The target is dihydrodiol dehydrogenase from Actinomycetes: MTIIHNEGQDPIIQIANEFTVIQVSYTSTGQRERLLVSSPRLGFQTLLDPLQLESLTWQPPEMYSKLLDTPYGPGTELNARPLSALLGKD

The starting nanobody, numbered sequentially along its chain: QVQLQESGGGLVQAGGSLRVSCAASGRDTDDYAFAWFRQAPGKEREFLAAMLVNGTAEYGDSVRGRFTISRDYAKNSVDLQLDGLRPEDTAVYYCAAGEAGRFNGKRGTNGYWGQGTQVTVSS

This is the structural model for those sequences.
Amino acid sequence: MTIIHNEGQDPIIQIANEFTVIQVSYTSTGQRERLLVSSPRLGFQTLLDPLQLESLTWQPPEMYSKLLDTPYGPGTELNARPLSALLGKD
Amino acid sequence: QVQLQESGGGLVQAGGSLRVSCAASGRDTDDYAFAWFRQAPGKEREFLAAMLVNGTAEYGDSVRGRFTISRDYAKNSVDLQLDGLRPEDTAVYYCAAGEAGRFNGKRGTNGYWGQGTQVTVSS
Repeated sequence: MTIIHNEGQDPIIQIANEFTVIQVSYTSTGQRERLLVSSPRLGFQTLLDPLQLESLTWQPPEMYSKLLDTPYGPGTELNARPLSALLGKD
Repeated sequence: QVQLQESGGGLVQAGGSLRVSCAASGRDTDDYAFAWFRQAPGKEREFLAAMLVNGTAEYGDSVRGRFTISRDYAKNSVDLQLDGLRPEDTAVYYCAAGEAGRFNGKRGTNGYWGQGTQVTVSS
């Protein structure tokens, strides 16, 4: 885990493994607090509000395995293997 | 429903600098990411830089410290400062933008696009 400190910005938490790097940071627009989750490798980013984040706390591990069995995000070419296949967790 | 307008292109001598701007209008862009691309005749569109929703900048390898992306909140614009320009930087420069969760800033997919601004670098 790496915490990136930039002047005038909230800290960025970086988590990585041999396959990818993910960055997570706090953001607020008006009164709306959210996390920005970004993949520098893929060029995607998403905003998750507290209710969306709370929903993750009750997901069974199988839900995440299913997400990883699809090709990378919308509009990604189909030659990429799902991450679960790379990790041997089919 | 977001409209993007690029401006600031022109003719400049090699070694010079130029600033291109992308003004956004039509709706609130609070949750939008922005990106700059360029395309020269006969070449594929090339990613230059992205401005993430949180103000983080990302850069393509080809512009290695020569280009700087920034956000001007007063003008609701995203600018790209082009320094150390070379004749091979001659292209139409495009701004793209879209909502977090849909838009891919490195590929420009699922985004709104401007019409482009021409940058020409003479030797």

All structures and binding effects here are computed estimates that would need confirming by experiment.

## Variant 1: A33Y, N54T, G55S

The starting design is the first reference. Its A33 grazes target Q45, N54 hydrogen-bonds to target S25 and rests on L36, and the G55 backbone bonds to target Q9. Predicted affinity decreases sharply. No reliable bound pose emerges, so the loss cannot be traced to a particular contact.

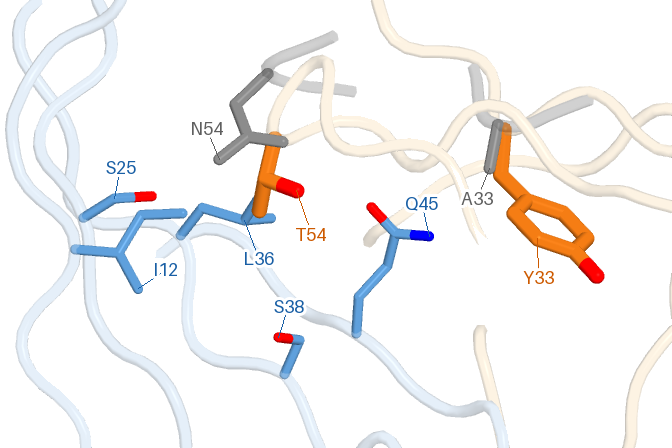
N54T and A33Y laid onto the reference pose near target S25, L36 and Q45, with old side chains gray, new ones orange and target residues blue. Dashes in these pictures mark polar contacts in a single prediction; the text follows the consensus of the predictions, so the two can differ.

## Variant 2: A33S, G55S, N104R

Alongside binder positions 33 and 55, this variant changes N104 in CDR3, which hydrogen-bonds to the backbone of target L42 and lies against G43 and F44. The edits are expected to hurt badly, and the binder cannot be placed with confidence. Arginine may be too long to reproduce asparagine's close backbone contact.

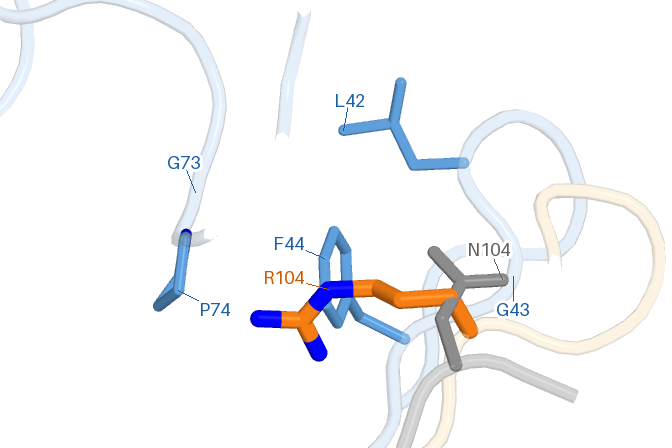
N104R laid onto the reference pose beside target L42, G43 and F44.

## Variant 3: G55Q, A100Y, R107L

Binder G55 bonds to target Q9, A100 sits against target Q45 and L47, and R107 has no consistent partner. This combination is predicted to weaken binding greatly. Tyrosine might crowd a site that suits alanine, but there is no dependable pose to check.

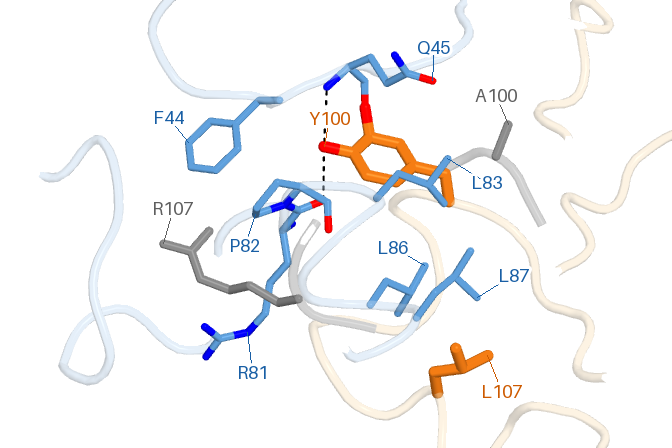
A100Y and R107L with target F44, Q45, R81 and L86.

## Variant 4: V53L, T56I, N104D

In CDR2, V53 rests on target L36 and makes a backbone hydrogen bond to Q45, while T56 brushes target Q9 and I12. Binder N104 holds the target L42 backbone. Predicted affinity falls steeply, and without a trustworthy pose, the extra bulk in CDR2 and the new charge in CDR3 are both suspects.

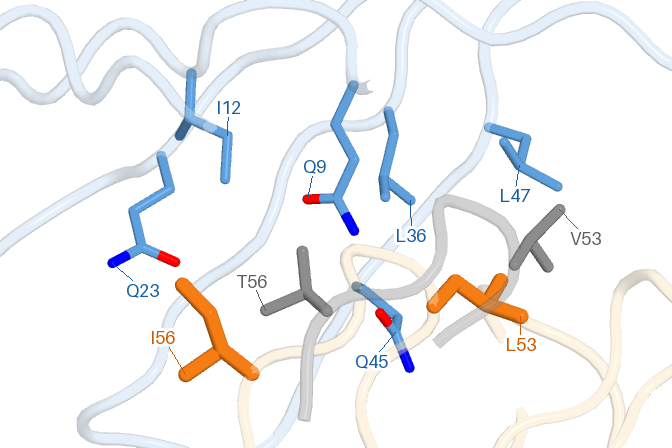
V53L and T56I with target Q9, I12, L36 and Q45.

## Variant 5: D31G, E58D, N104H

D31 in CDR1 forms a salt bridge with target R34 and touches L47. Binder E58 skims target P40, and N104 bonds to target L42. A large decrease in affinity is predicted, with no convincing pose. Glycine cannot form the salt bridge, which may contribute.

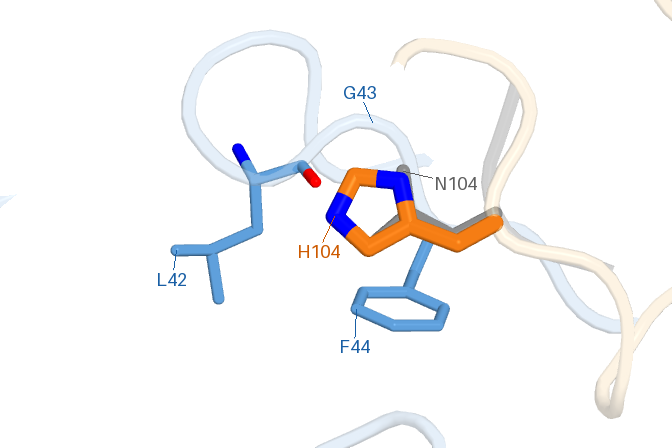
N104H beside target L42, G43 and F44.

## Variant 6: V53L, G55E, F103M

Binder V53 contacts target L36 and Q45, G55 bonds to target Q9, and F103 only grazes target G43 and F44. The set is expected to hurt severely, leaving the pose uncertain. Glycine permits backbone angles that other residues resist, so CDR2 may need it for its shape.

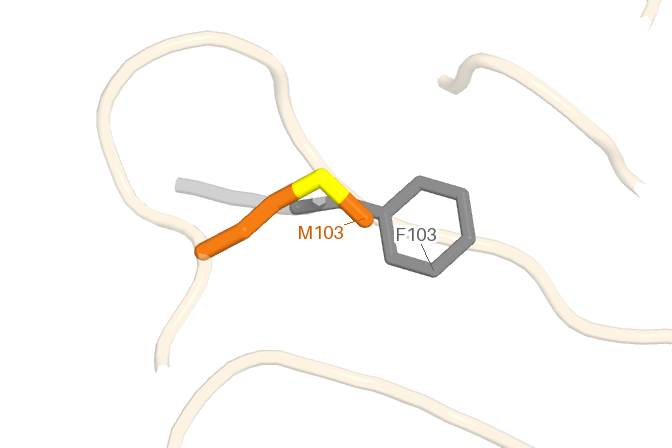
F103M laid onto the reference pose, with no target residue near enough to draw.

## Variant 7: D30E, D31E, N104V

Binder D30 leans on target T29, D31 pairs with target R34, and N104 bonds to target L42. The edits are predicted to weaken binding substantially, and no clear pose is found. Both CDR1 edits keep their charge but add length, while valine has no side-chain hydrogen-bonding group. Either change could matter.

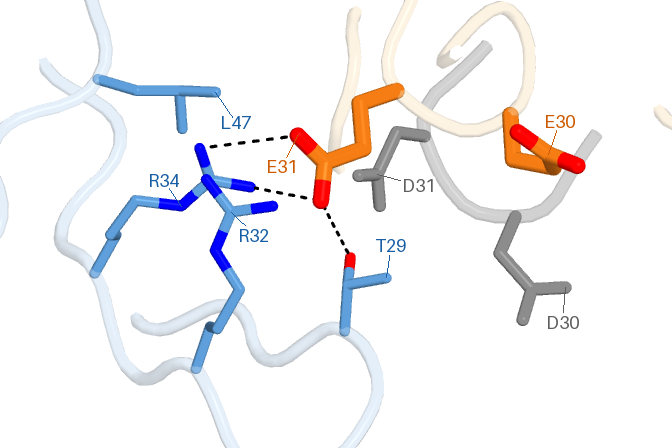
D31E and D30E with target T29, R32, R34 and L47.

## Variant 8: L52Y, V53L, G55S

All three edits fall in CDR2, where L52 lies against target Q45, V53 against target L36, and G55 bonds to target Q9. Predicted affinity drops far below the reference. The placement is unreliable, though enlarging three nearby residues could plausibly spoil the loop's fit.

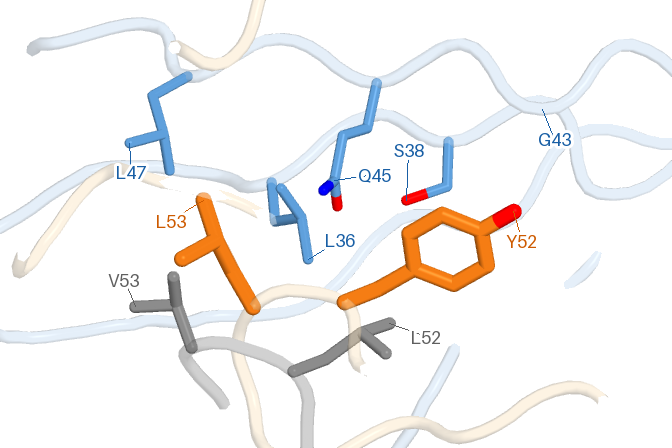
V53L and L52Y with target L36, S38, Q45 and L47.

## Variant 9: D30S, G105V, T109E

Binder D30 rests on target T29, G105 shares a backbone-to-backbone hydrogen bond with target G43, and T109 makes no lasting contact. Together the edits are predicted to strengthen binding, and this variant becomes the reference.

V105 keeps the backbone bond and adds packing against target G43, whose lack of a side chain probably leaves room for valine. Binder S30 and E109 only brush target T29 and L86, respectively, and G55 loses its bond to target Q9. The new packing is a plausible source of the gain, though no edit is tested alone.

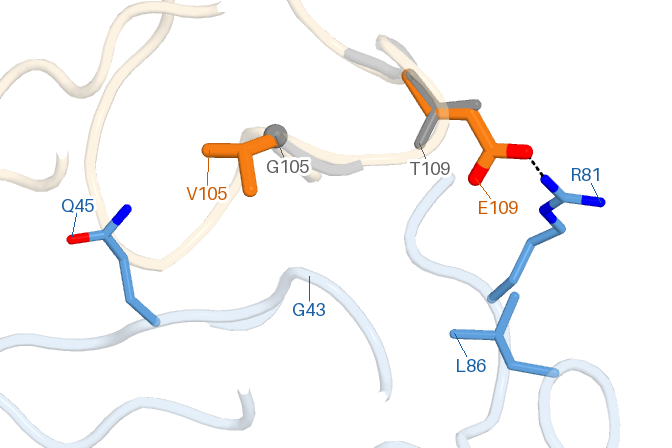
G105V and T109E near target G43, Q45, R81 and L86, with the old binder laid onto the new pose.

## Variant 10: A33G, N54D, K106Y

Binder A33 grazes target Q45, and N54 now bonds to target Q9 through its backbone while still engaging S25 and L36. Binder K106 hydrogen-bonds to the target P40 backbone and touches G43. Predicted affinity increases, so all three edits carry forward.

The pose shifts. Y106 keeps the P40 bond and lies against target P40, L42, G43 and R81. D54 retains its hydrogen bonds and adds packing on target S25, while G33 stays marginal. Tyrosine's broad ring and polar tip may suit this target loop, although the other edits could share the credit.

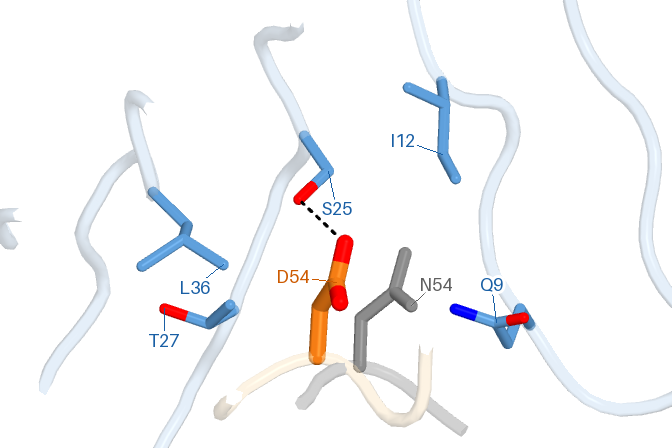
N54D with target Q9, S25 and L36.

## Variant 11: G101Y, F103S, Y106N

In CDR3, G101 pairs backbone to backbone with target Q45, F103 skims target G43 and F44, and Y106 covers the patch around target P40. These edits are expected to hurt greatly. No reliable pose results, but a ring at 101 might disrupt the backbone pairing, and asparagine offers less packing surface at 106.

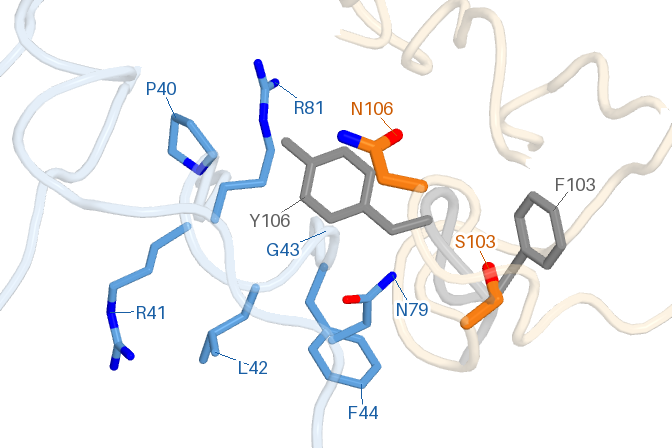
Y106N and F103S laid onto the reference pose near target P40, L42, G43 and F44.

## Variant 12: D31L, N104Y, R107D

Binder D31 pairs with target R34, N104 bonds to target L42, and R107 now rests on target N79. Predicted affinity decreases heavily, and the binder has no well-defined placement. Replacing two short polar anchors with bulkier, more hydrophobic residues is a possible cause.

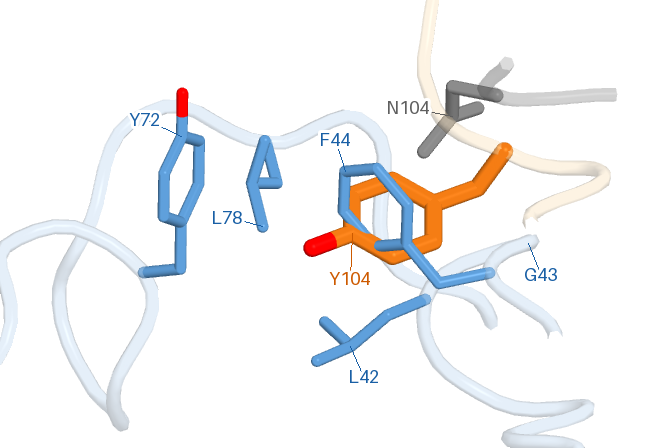
N104Y laid onto the reference pose near target L42, G43, F44 and L78.

## Variant 13: D54N, E58L, Y59L

Binder D54 bonds to target Q9 and S25. E58 now forms a salt bridge with target R81, which Y59 only grazes. The edits are expected to help, making this the new reference.

The restored N54 keeps both bonds. L58 gives up the salt bridge and just brushes target P40, but target R81 gains a hydrogen bond from the L59 backbone and a salt bridge with framework D61. Binder R107 picks up target L78, while V53 and N104 lose packing on target L47 and G43, respectively. The benefit may come from this rearrangement around R81, since neither leucine packs appreciably against the target.

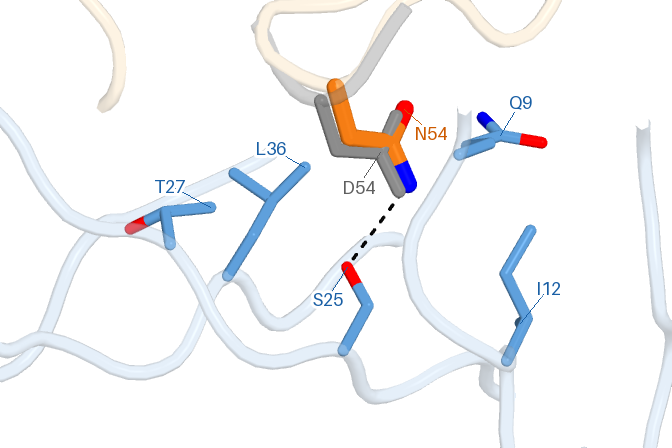
D54N with target Q9, S25 and L36.

## Variant 14: V53T, R102G, Y106F

Binder V53 lies against target L36 and Q45, R102 skims target F44, and Y106 bonds to the target P40 backbone. Binding is predicted to weaken greatly.

T53 adds a hydrogen bond to target Q45 but leaves L36, and G102 remains peripheral. F106 packs broadly yet, lacking the hydroxyl, loses the P40 bond. The lost nonpolar contact and the lost hydrogen bond may both contribute.

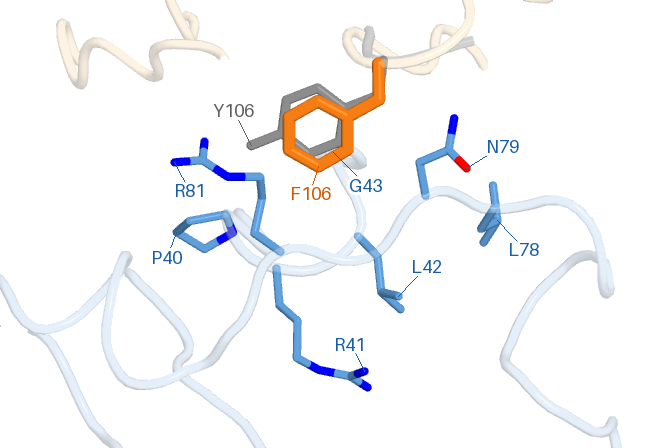
Y106F with target P40, L42, G43, N79 and R81.

## Variant 15: L58E, V105D, Y106K

Binder L58 brushes target P40, V105 bonds to and covers target G43, and Y106 spans target P40, L42, G43 and R81. Predicted affinity decreases.

The pose shifts, with D105 keeping its G43 contacts. K106 retains the P40 bond but no longer reaches target L42 or R81. E58 does not regain its salt bridge, binder L59 and D61 both release R81, and V53 loses packing on target Q45. Losing the hold on R81 seems a likely reason.

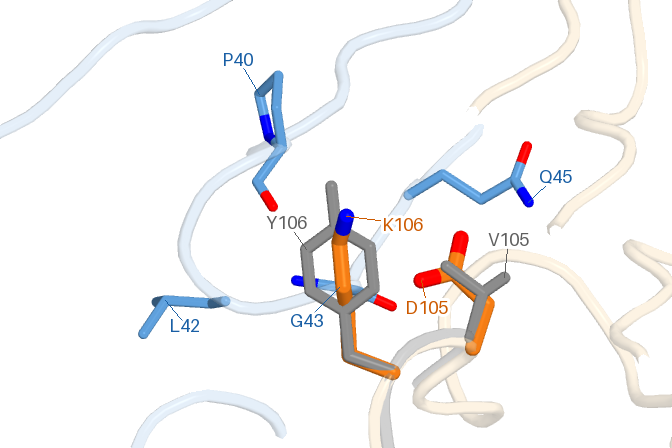
Y106K and V105D near target P40, L42, G43 and Q45, with the old binder laid onto the new pose.

## Variant 16: V53I, L59H, Y106N

Binder V53 contacts target L36 and Q45, the L59 backbone bonds to target R81, and Y106 covers the target P40 loop. The combination is expected to hurt considerably.

I53 adds contact with target L47, but H59 loses the R81 bond. N106 bonds to the backbones of target P40 and R41 while packing only against G43, which suggests that hydrogen bonds alone cannot replace the ring.

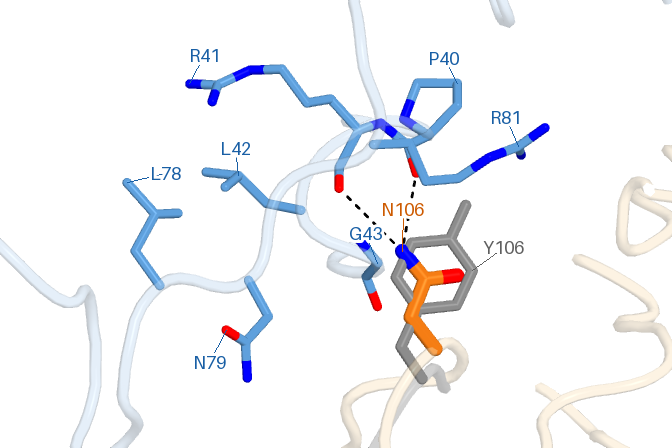
Y106N with target P40, R41, L42, G43 and R81.

## Variant 17: L52I, T56D, N104D

Binder L52 rests on target Q45, T56 now hydrogen-bonds to target Q9, and N104 bonds to the target L42 backbone and touches F44. A steep fall in affinity is predicted.

I52 and D104 keep their packing, but the hydrogen bonds from positions 56 and 104 both disappear. Threonine and asparagine can donate hydrogen bonds whereas a charged aspartate side chain cannot, which may explain the loss despite added packing elsewhere.

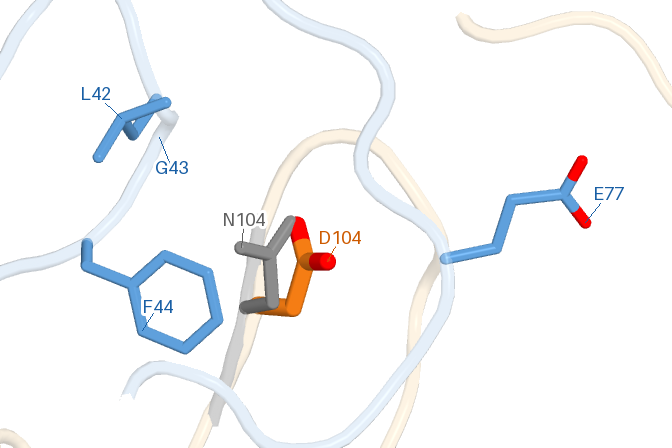
N104D with target L42, G43, F44 and E77.

## Variant 18: N54L, L59W, Y106F

Binder N54 hydrogen-bonds to target Q9 and S25, L59 to target R81, and Y106 to target P40. These edits are predicted to weaken binding sharply.

All those bonds are lost. L54 lies against target I12, Q23, S25 and L36, W59 meets target G88, and F106 keeps only target L42 and G43. Binder T56 switches its bond from target Q9 to Q23, and N104 gains one to target G43. The new contacts apparently do not repay the lost polar ones.

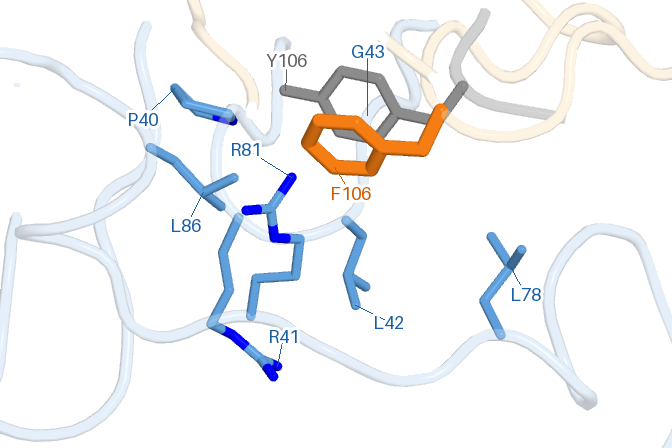
Y106F with target P40, L42, G43 and R81.

## What the target wants

Variant 13 is the best design overall, with predicted affinity far above the start. It carries D30S, A33G, E58L, Y59L, G105V, K106Y and T109E.

Its sequence: QVQLQESGGGLVQAGGSLRVSCAASGRDTSDYGFAWFRQAPGKEREFLAAMLVNGTALLGDSVRGRFTISRDYAKNSVDLQLDGLRPEDTAVYYCAAGEAGRFNVYRGENGYWGQGTQVTVSS

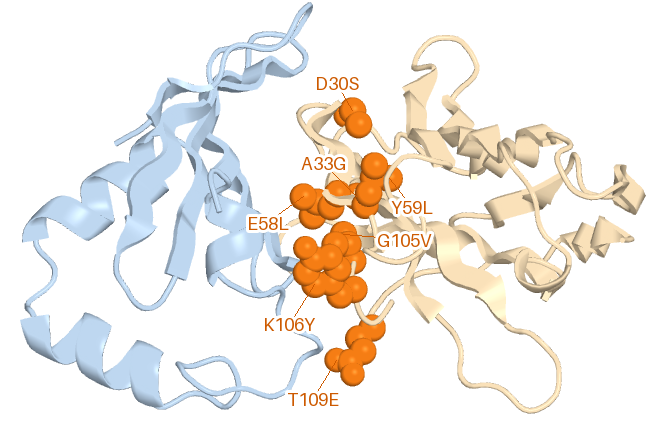
The whole final complex, with the target pale blue, the binder pale orange and side chains that differ from the start as orange spheres.

The predictions favor a CDR3 that follows the target backbone from P40 to Q45. Binder G101 and V105 pair with that backbone, a small A100 fits against target Q45, T46 and L47, and N104 supplies a short hydrogen-bond donor for target L42. Position 106 does best with tyrosine, which combines broad packing with a bond to target P40.

Outside CDR3, they favor an acidic D31 opposite target R34, aliphatic L52 and V53 over target Q45 and L36, and small polar residues at 54 and 56 for target S25 and Q9. The L59 backbone and D61 hold target R81, even with the like-charged binder R64 nearby.

They disfavor removing hydrogen-bond donors at binder positions 56, 104 and 106, or giving up the ring at 106. Every variant that replaces binder D31, V53, G55 or N104 is also predicted to bind far more weakly. Because the edits always come in threes, these preferences are inferred from recurring patterns, and the effect of any single edit remains uncertain.